Substitutions in a minibinder against flagellin N-methylase

The target, flagellin N-methylase from Planctomycetota (possibly one domain of it): MSFMSLGLFGSFGFSRMCSQSDHPLAPWYVAGLAFECSQCGRCCAGPEEGYVWLTEAEIIAIASHLGMDPVEVRKRYVRKAEGRYSLREVPRSHDCVFLTADQGNGRGCRIYPVRPAQCRTWPFWDANLQDPTSWTLANLRCKGINRGRRFSFEEIELRRRATHAR

The starting binder, 73 residues long: QKTKKEKLKEEILEALEDNKEELYGQGITKKEFEELEKELDKKIEKWFKKYSYKELIRFLGGPRHEYGIKPLQ

In the starting model, the binder's three helices lie against a target surface that includes T133, T136, L137 and L140. The loop after helix 3 reaches a second area, around the target's C43, E89, W122 and W125. Every structure and outcome here comes from a computed prediction, and none from a laboratory measurement. All substitutions are in the binder, and each variant is compared with the best design so far, called the reference.

1. What does A15P do in helix 1? It is predicted to impair binding. Proline still touches the target's L140, as alanine does, but binder N19 loses its contacts with target L140 and K143, and binder E22 loses its salt bridge to target R147. Proline cannot donate a backbone hydrogen bond, so it may distort the helix that presents these residues.

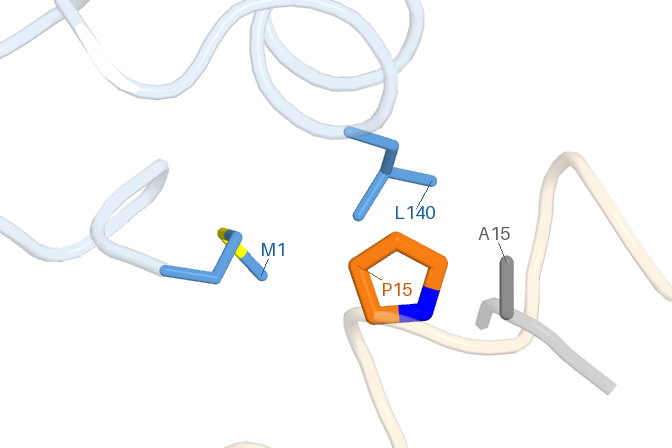
A15P beside target M1 and L140, with the old side chain gray, the new one orange and target residues blue. Only one of the repeated predictions is pictured each time, with dashes for its possible hydrogen bonds; the description keeps to bonds found in a majority of the models.

2. How does L16I + P71K fare? It comes out behind in the prediction. The binder repositions, and its residue 16 in helix 1 trades the target's L140 for T136. Near the binder's end, P71 rests against target A127 and Q130, whereas the flexible lysine finds no lasting partner. Either change could be responsible.

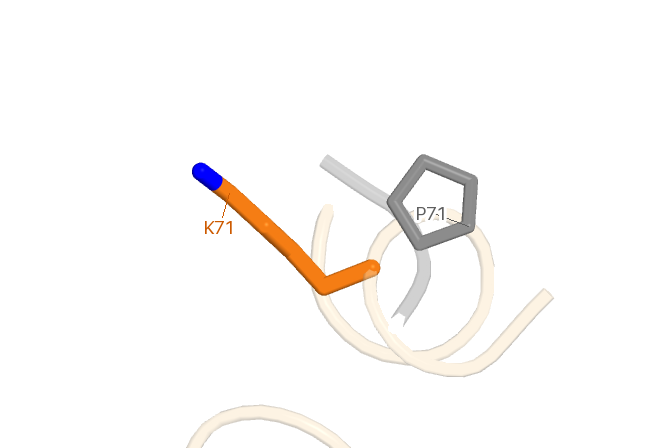
P71K, with the old binder laid onto the new pose and no target residue near enough to draw.

3. What follows from L36V + G62H? This variant is predicted to bind more weakly. In helix 2, L36 lies against the target's F14 and T133, while the shorter valine only grazes M17 and T133. The loop histidine gains contact with target R141, but the binder moves and its L16 and N19 leave target L140. Lost nonpolar contact may outweigh the gain.

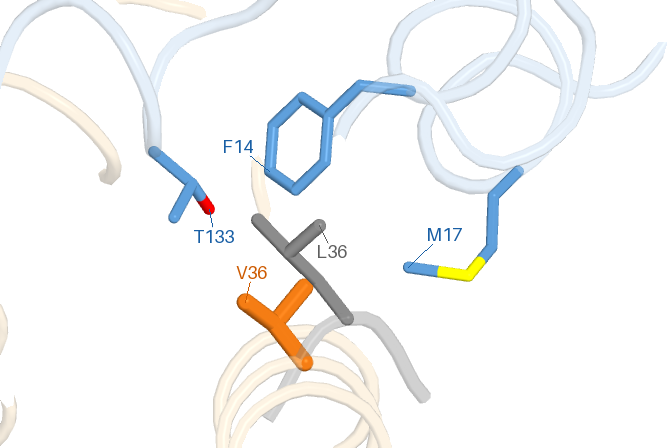
L36V with target F14, M17 and T133, the old binder laid onto the new pose.

4. What is the effect of I28T + P71D? The pair is predicted to impair binding. I28, in the loop after helix 1, touches the target's F14, and the smaller, more polar threonine does not. Aspartate gives up the proline's contacts with target A127 and Q130. Both variants that replace P71 fall behind, which hints that its ring is useful, though neither changes it alone.

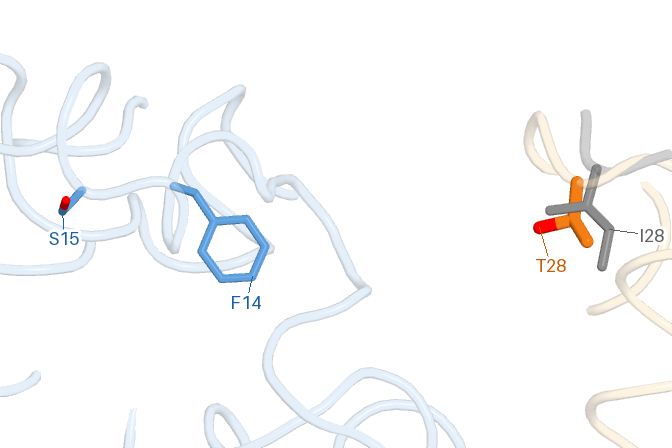
I28T near target F14 and S15.

5. How does K43L, in helix 2, compare with the reference? The prediction puts it behind. Lysine forms a salt bridge with the target's D131 and hydrogen bonds with T133 and S134. Leucine can do neither, and meets target L8 as the binder resettles. With only one substitution, the inference is fairly direct: this polar patch suits a charged hydrogen-bond donor in the starting arrangement.

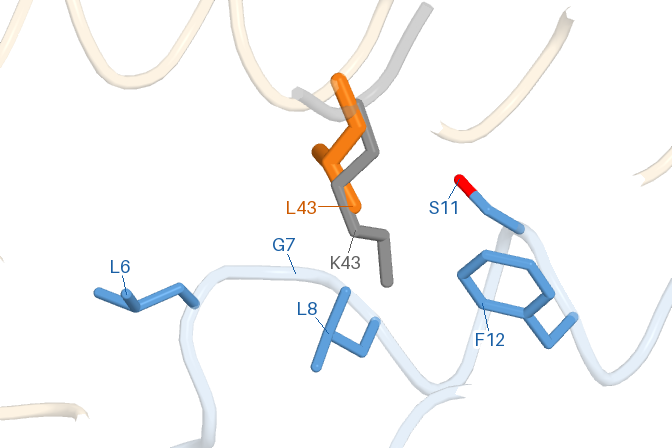
K43L with target L6, G7, L8, S11 and F12, the old binder laid onto the new pose.

6. What happens with E22K + L60P? It comes out far behind in the prediction, and the model finds no reliable placement for the binder. In the reference, E22 pairs with the target's R147, and L60 touches target L137 while its backbone bonds to R141. A reversed charge and a proline in helix 3 are both plausible causes, and they cannot be separated.

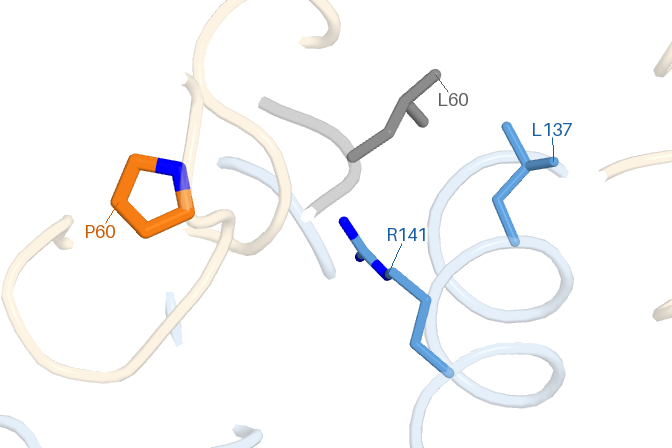
L60P near target L137 and R141, the variant laid onto the earlier design's pose.

7. Where does L36Q + K43L land? It is predicted to bind more weakly. Glutamine leaves the target's F14 and T133 for L8 and T136, hydrogen-bonding to the latter. L43 only brushes target T133 and L137, and the lysine's polar links are gone. K43L also falls behind alone, so the glutamine's new bond evidently fails to make up the loss.

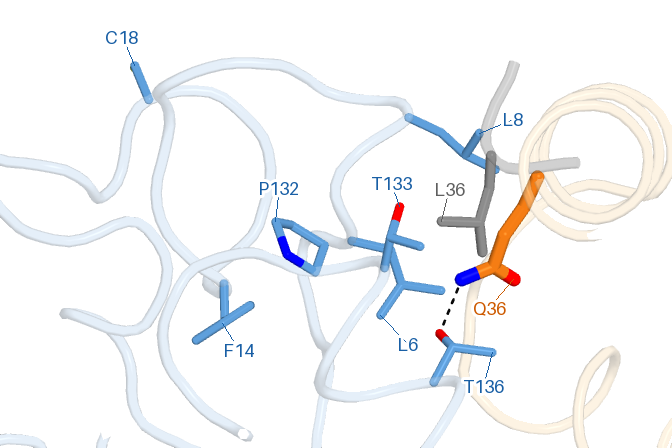
L36Q among target L6, L8, F14, C18, P132, T133 and T136.

8. What does Q26N + E32S change? Predicted binding stays about level. Q26, in helix 1, hydrogen-bonds to the target's N146, but the shorter asparagine holds no partner in this model. E32, in helix 2, scarcely reaches target S15, so serine has little to lose. The binder slides, and new contacts from its I12, L16 and N19 to target L137, T136 and N139 may compensate.

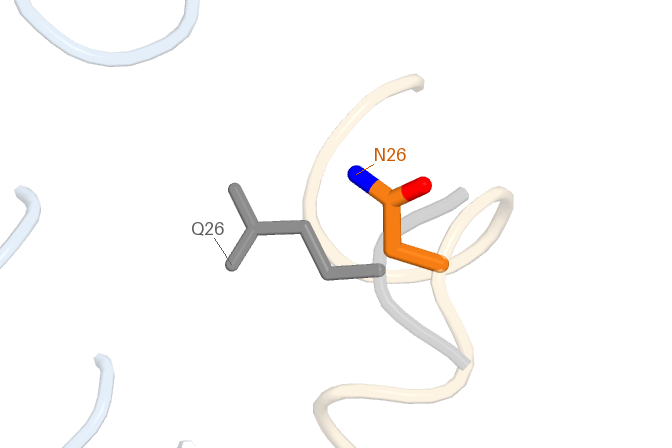
Q26N, with the old binder laid onto the new pose and no target residue within drawing range.

9. How does the model treat L36N + H65N? The variant comes out behind in the prediction. N36 gives up the target's F14 and T133 and merely skims G13 and M17. In the loop, histidine lies against target E48 and bonds to the backbone of E49, while asparagine keeps only faint contact with E49. Both new side chains may be too small to do the old work.

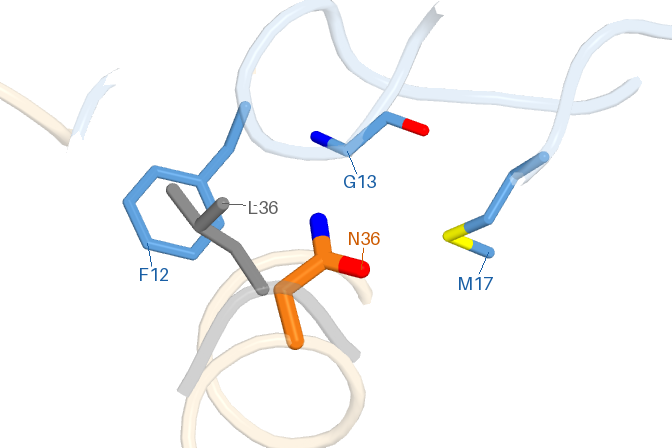
L36N with target F12, G13 and M17, the old binder laid onto the new pose.

10. What comes of L23I + I28N? The prediction is essentially unchanged. Isoleucine in helix 1 firms up a marginal contact with the target's T136, while N28 loses target F14. The two may cancel, or the F14 contact may matter little. Binder N19 also lets go of target L140 and K143, so that loss alone probably does not explain the earlier setbacks.

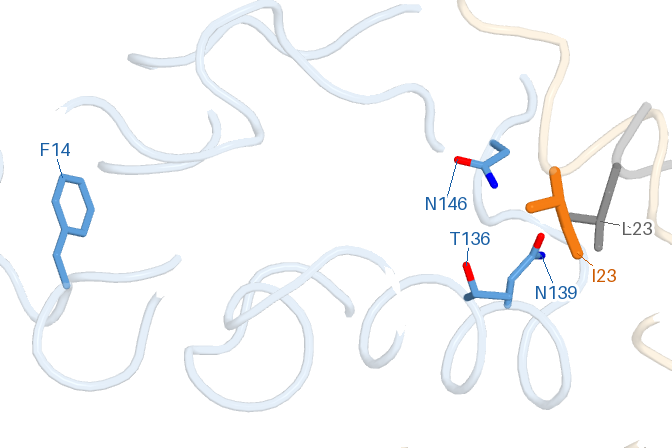
L23I near target F14, T136, N139 and N146.

11. What does K43M + P63V bring? It is predicted to impair binding. In the loop, valine keeps the proline's contacts with the target's C43, W122 and W125 and its backbone bond to Q118, and adds C119. Methionine, like leucine before it, cannot replace the lysine's polar links and meets target L8. Position 43 is the likelier cause, although valine also lacks proline's rigidity.

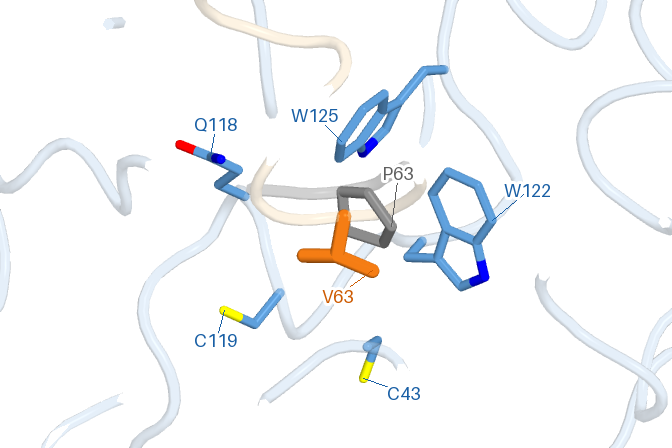
P63V among target C43, Q118, C119, W122 and W125.

12. How does E32V + L40M, both in helix 2, turn out? Weaker binding is predicted. Valine picks up the target's C18. However, L40 nestles against target T133, T136 and L137, and methionine manages only glancing contact with P132 and T133 as the binder moves. A branched side chain may fill this spot better than a flexible one.

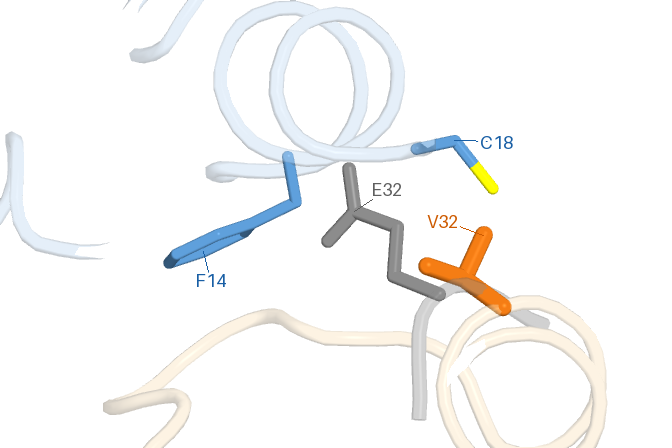
E32V with target F14 and C18, the old binder laid onto the new pose.

13. What does Y67F do in the loop after helix 3? It makes no clear difference to the prediction. Removing the hydroxyl ends a hydrogen bond to the backbone of the target's T163, and contact with R166 goes too. The ring stays against target Q118, W125 and T163 and adds W53, which suggests that the hydroxyl is dispensable.

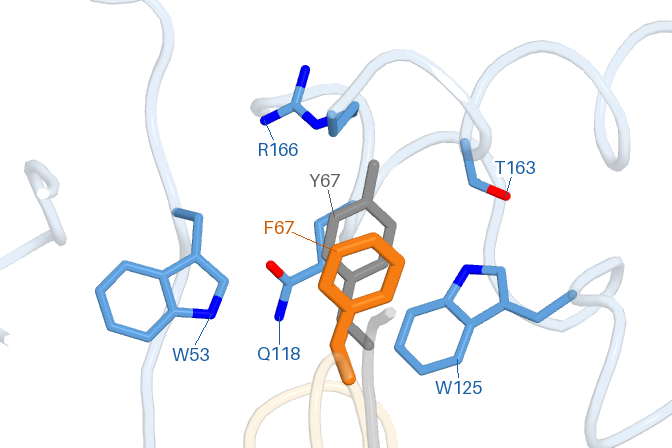
Y67F among target W53, Q118, W125, T163 and R166.

14. What is the result of Q26N + K70E? It is predicted to bind more tightly and becomes the reference. The binder settles differently, and N26 leaves the target's N146 to lie against W28, Y29 and A31, hydrogen-bonding to the backbone of V30, A31 and G32. A short amide is well suited to exposed backbone. Yet Q26N finds no such seat in variant 8, and neither lysine nor glutamate at binder loop position 70 has a stable partner, so the credit stays with the pair.

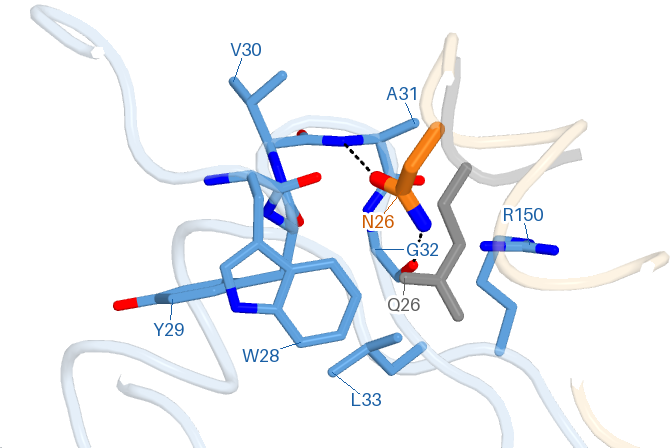
Q26N with target W28, Y29, V30, A31, G32, L33 and R150, the old binder laid onto the new pose.

15. How does I12L + L40I compare with this reference? The two are about even in the prediction. In helix 1, residue 12 keeps the target's L140 but loses L137, while in helix 2, residue 40 moves from target T133 to T136 and L137. Both remain branched and nonpolar, and one seems to cover what the other leaves.

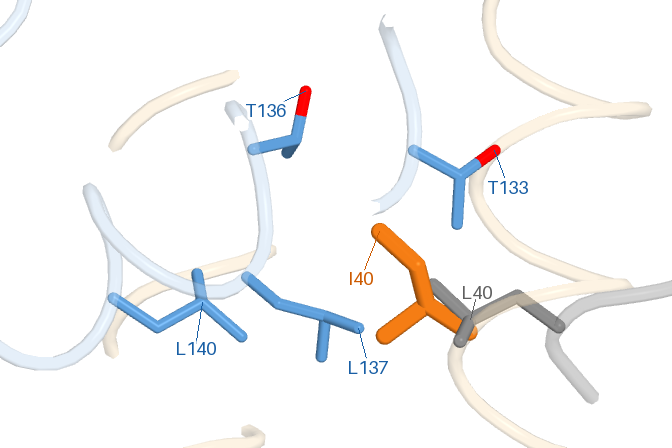
L40I near target T133, T136, L137 and L140.

16. What do N19S + L23F do to helix 1's side of the interface? They are predicted to improve binding, and both are carried forward. Serine keeps the hydrogen bond to the target's N146 but drops the one to T136. Phenylalanine retains the leucine's contacts with target W28 and P132 and also reaches W135. A larger ring among these rings is a plausible source of the gain, though the smaller serine may contribute.

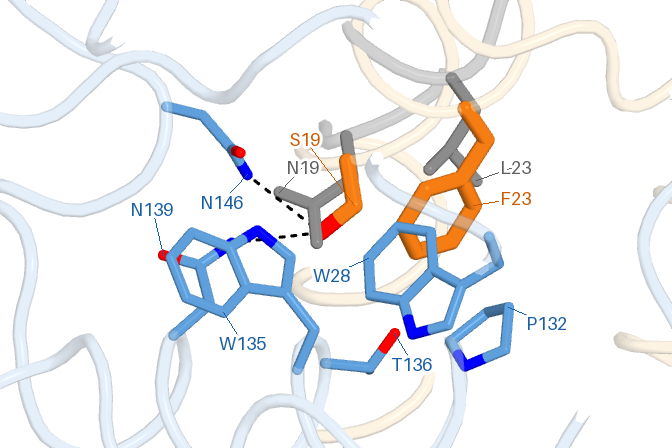
N19S + L23F with target W28, P132, W135, T136, N139 and N146.

17. What happens with I28L + E70R? The variant is predicted to bind much more weakly. Leucine loses the isoleucine's contact with the target's P132, and as the binder moves, its I12, A15 and L16 leave target L137, N139 and T136. Position 70 again has no lasting partner. An added positive charge might oppose the target's nearby arginines, but the contacts do not explain so large a drop.

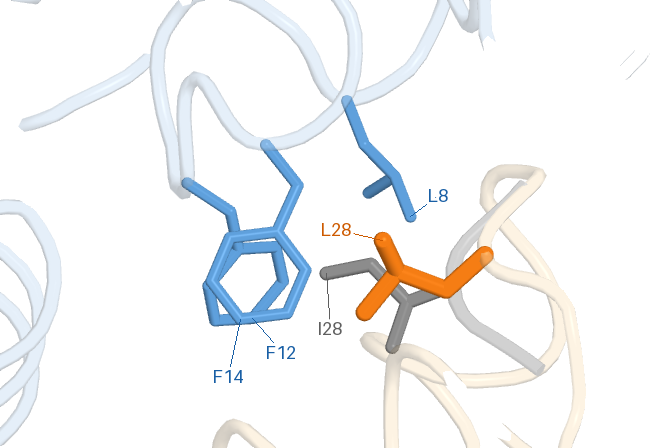
I28L with target L8, F12 and F14, the old binder laid onto the new pose.

18. How does G25K fare in helix 1? It comes out ahead in the prediction and becomes the reference. Glycine hardly reaches the target's A31, whereas lysine lies along target R150 despite their like charges. Binder D18 also gains a hydrogen bond to target N146. Lysine's long carbon chain and its greater preference for a helix may outweigh the repulsion.

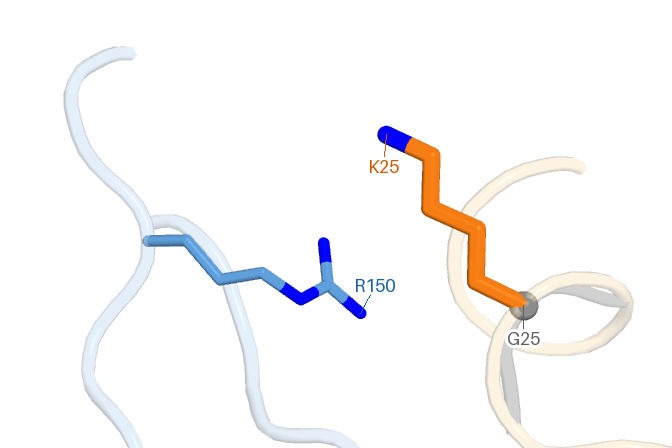
G25K beside target R150.

19. What follows from I12M + E22N? It is predicted to impair binding severely. Methionine keeps the target's L140 but loses L137. E22 touches target L33 and N146, bonds to the backbone of A34 and forms a salt bridge with R150, while asparagine offers just a bond to the backbone of N146. Since I12L also loses L137 in a variant that stays level, the missing glutamate is the stronger suspect.

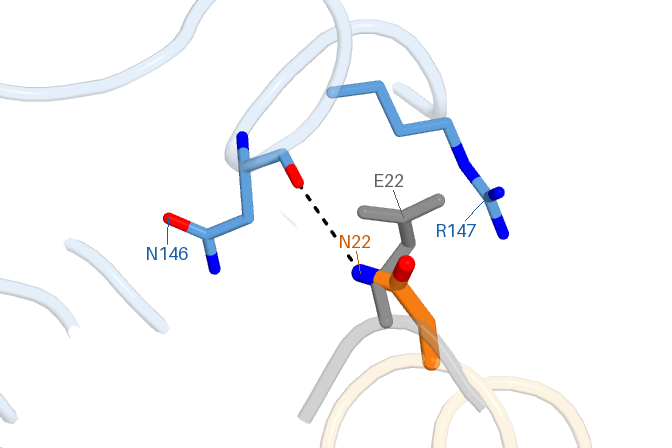
E22N with target N146 and R147, the old binder laid onto the new pose.

The best design is variant 18, which carries N19S + L23F + G25K + Q26N + K70E. It comes out far ahead of the start in the prediction, with a confidently modelled interface.

Its sequence is: QKTKKEKLKEEILEALEDSKEEFYKNGITKKEFEELEKELDKKIEKWFKKYSYKELIRFLGGPRHEYGIEPLQ

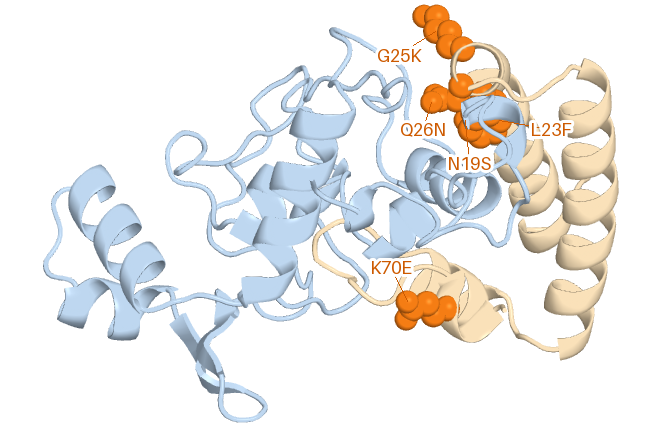
The final complex, with the target pale blue, the binder pale orange and side chains that differ from the start as orange spheres.

What does this target want from a binder? In helix 1, the predictions favor an acid at 22 for the target's R150, an aromatic ring at 23 for its W28, P132 and W135, and a short amide at 26 for its backbone from V30 to G32. Small polar groups at binder positions 18 and 19 meet target N146, and lysine is preferred to glycine at 25. Of these choices, only the lysine is tested alone.

The predictions also favor keeping nonpolar side chains at binder positions 12, 16, 47 and 60 against the target's T136, L137 and L140, and at 28 and 36 against its P132. In the loop, binder P63 sits against target W122 and W125, H65 against E48, and R64 pairs with E89 while bonding to the surrounding backbone. R64 is never varied, so its importance is inferred from contacts alone.

The predictions argue against proline in the binder's helices, loss of the acid at 22, smaller or polar residues at 36, and I28L + E70R, although most of this evidence comes from paired substitutions. Nonpolar replacements for binder K43 are disfavored in the starting arrangement, but that lysine has no steady target contact in the final model, so its role needs rechecking whenever the binder moves.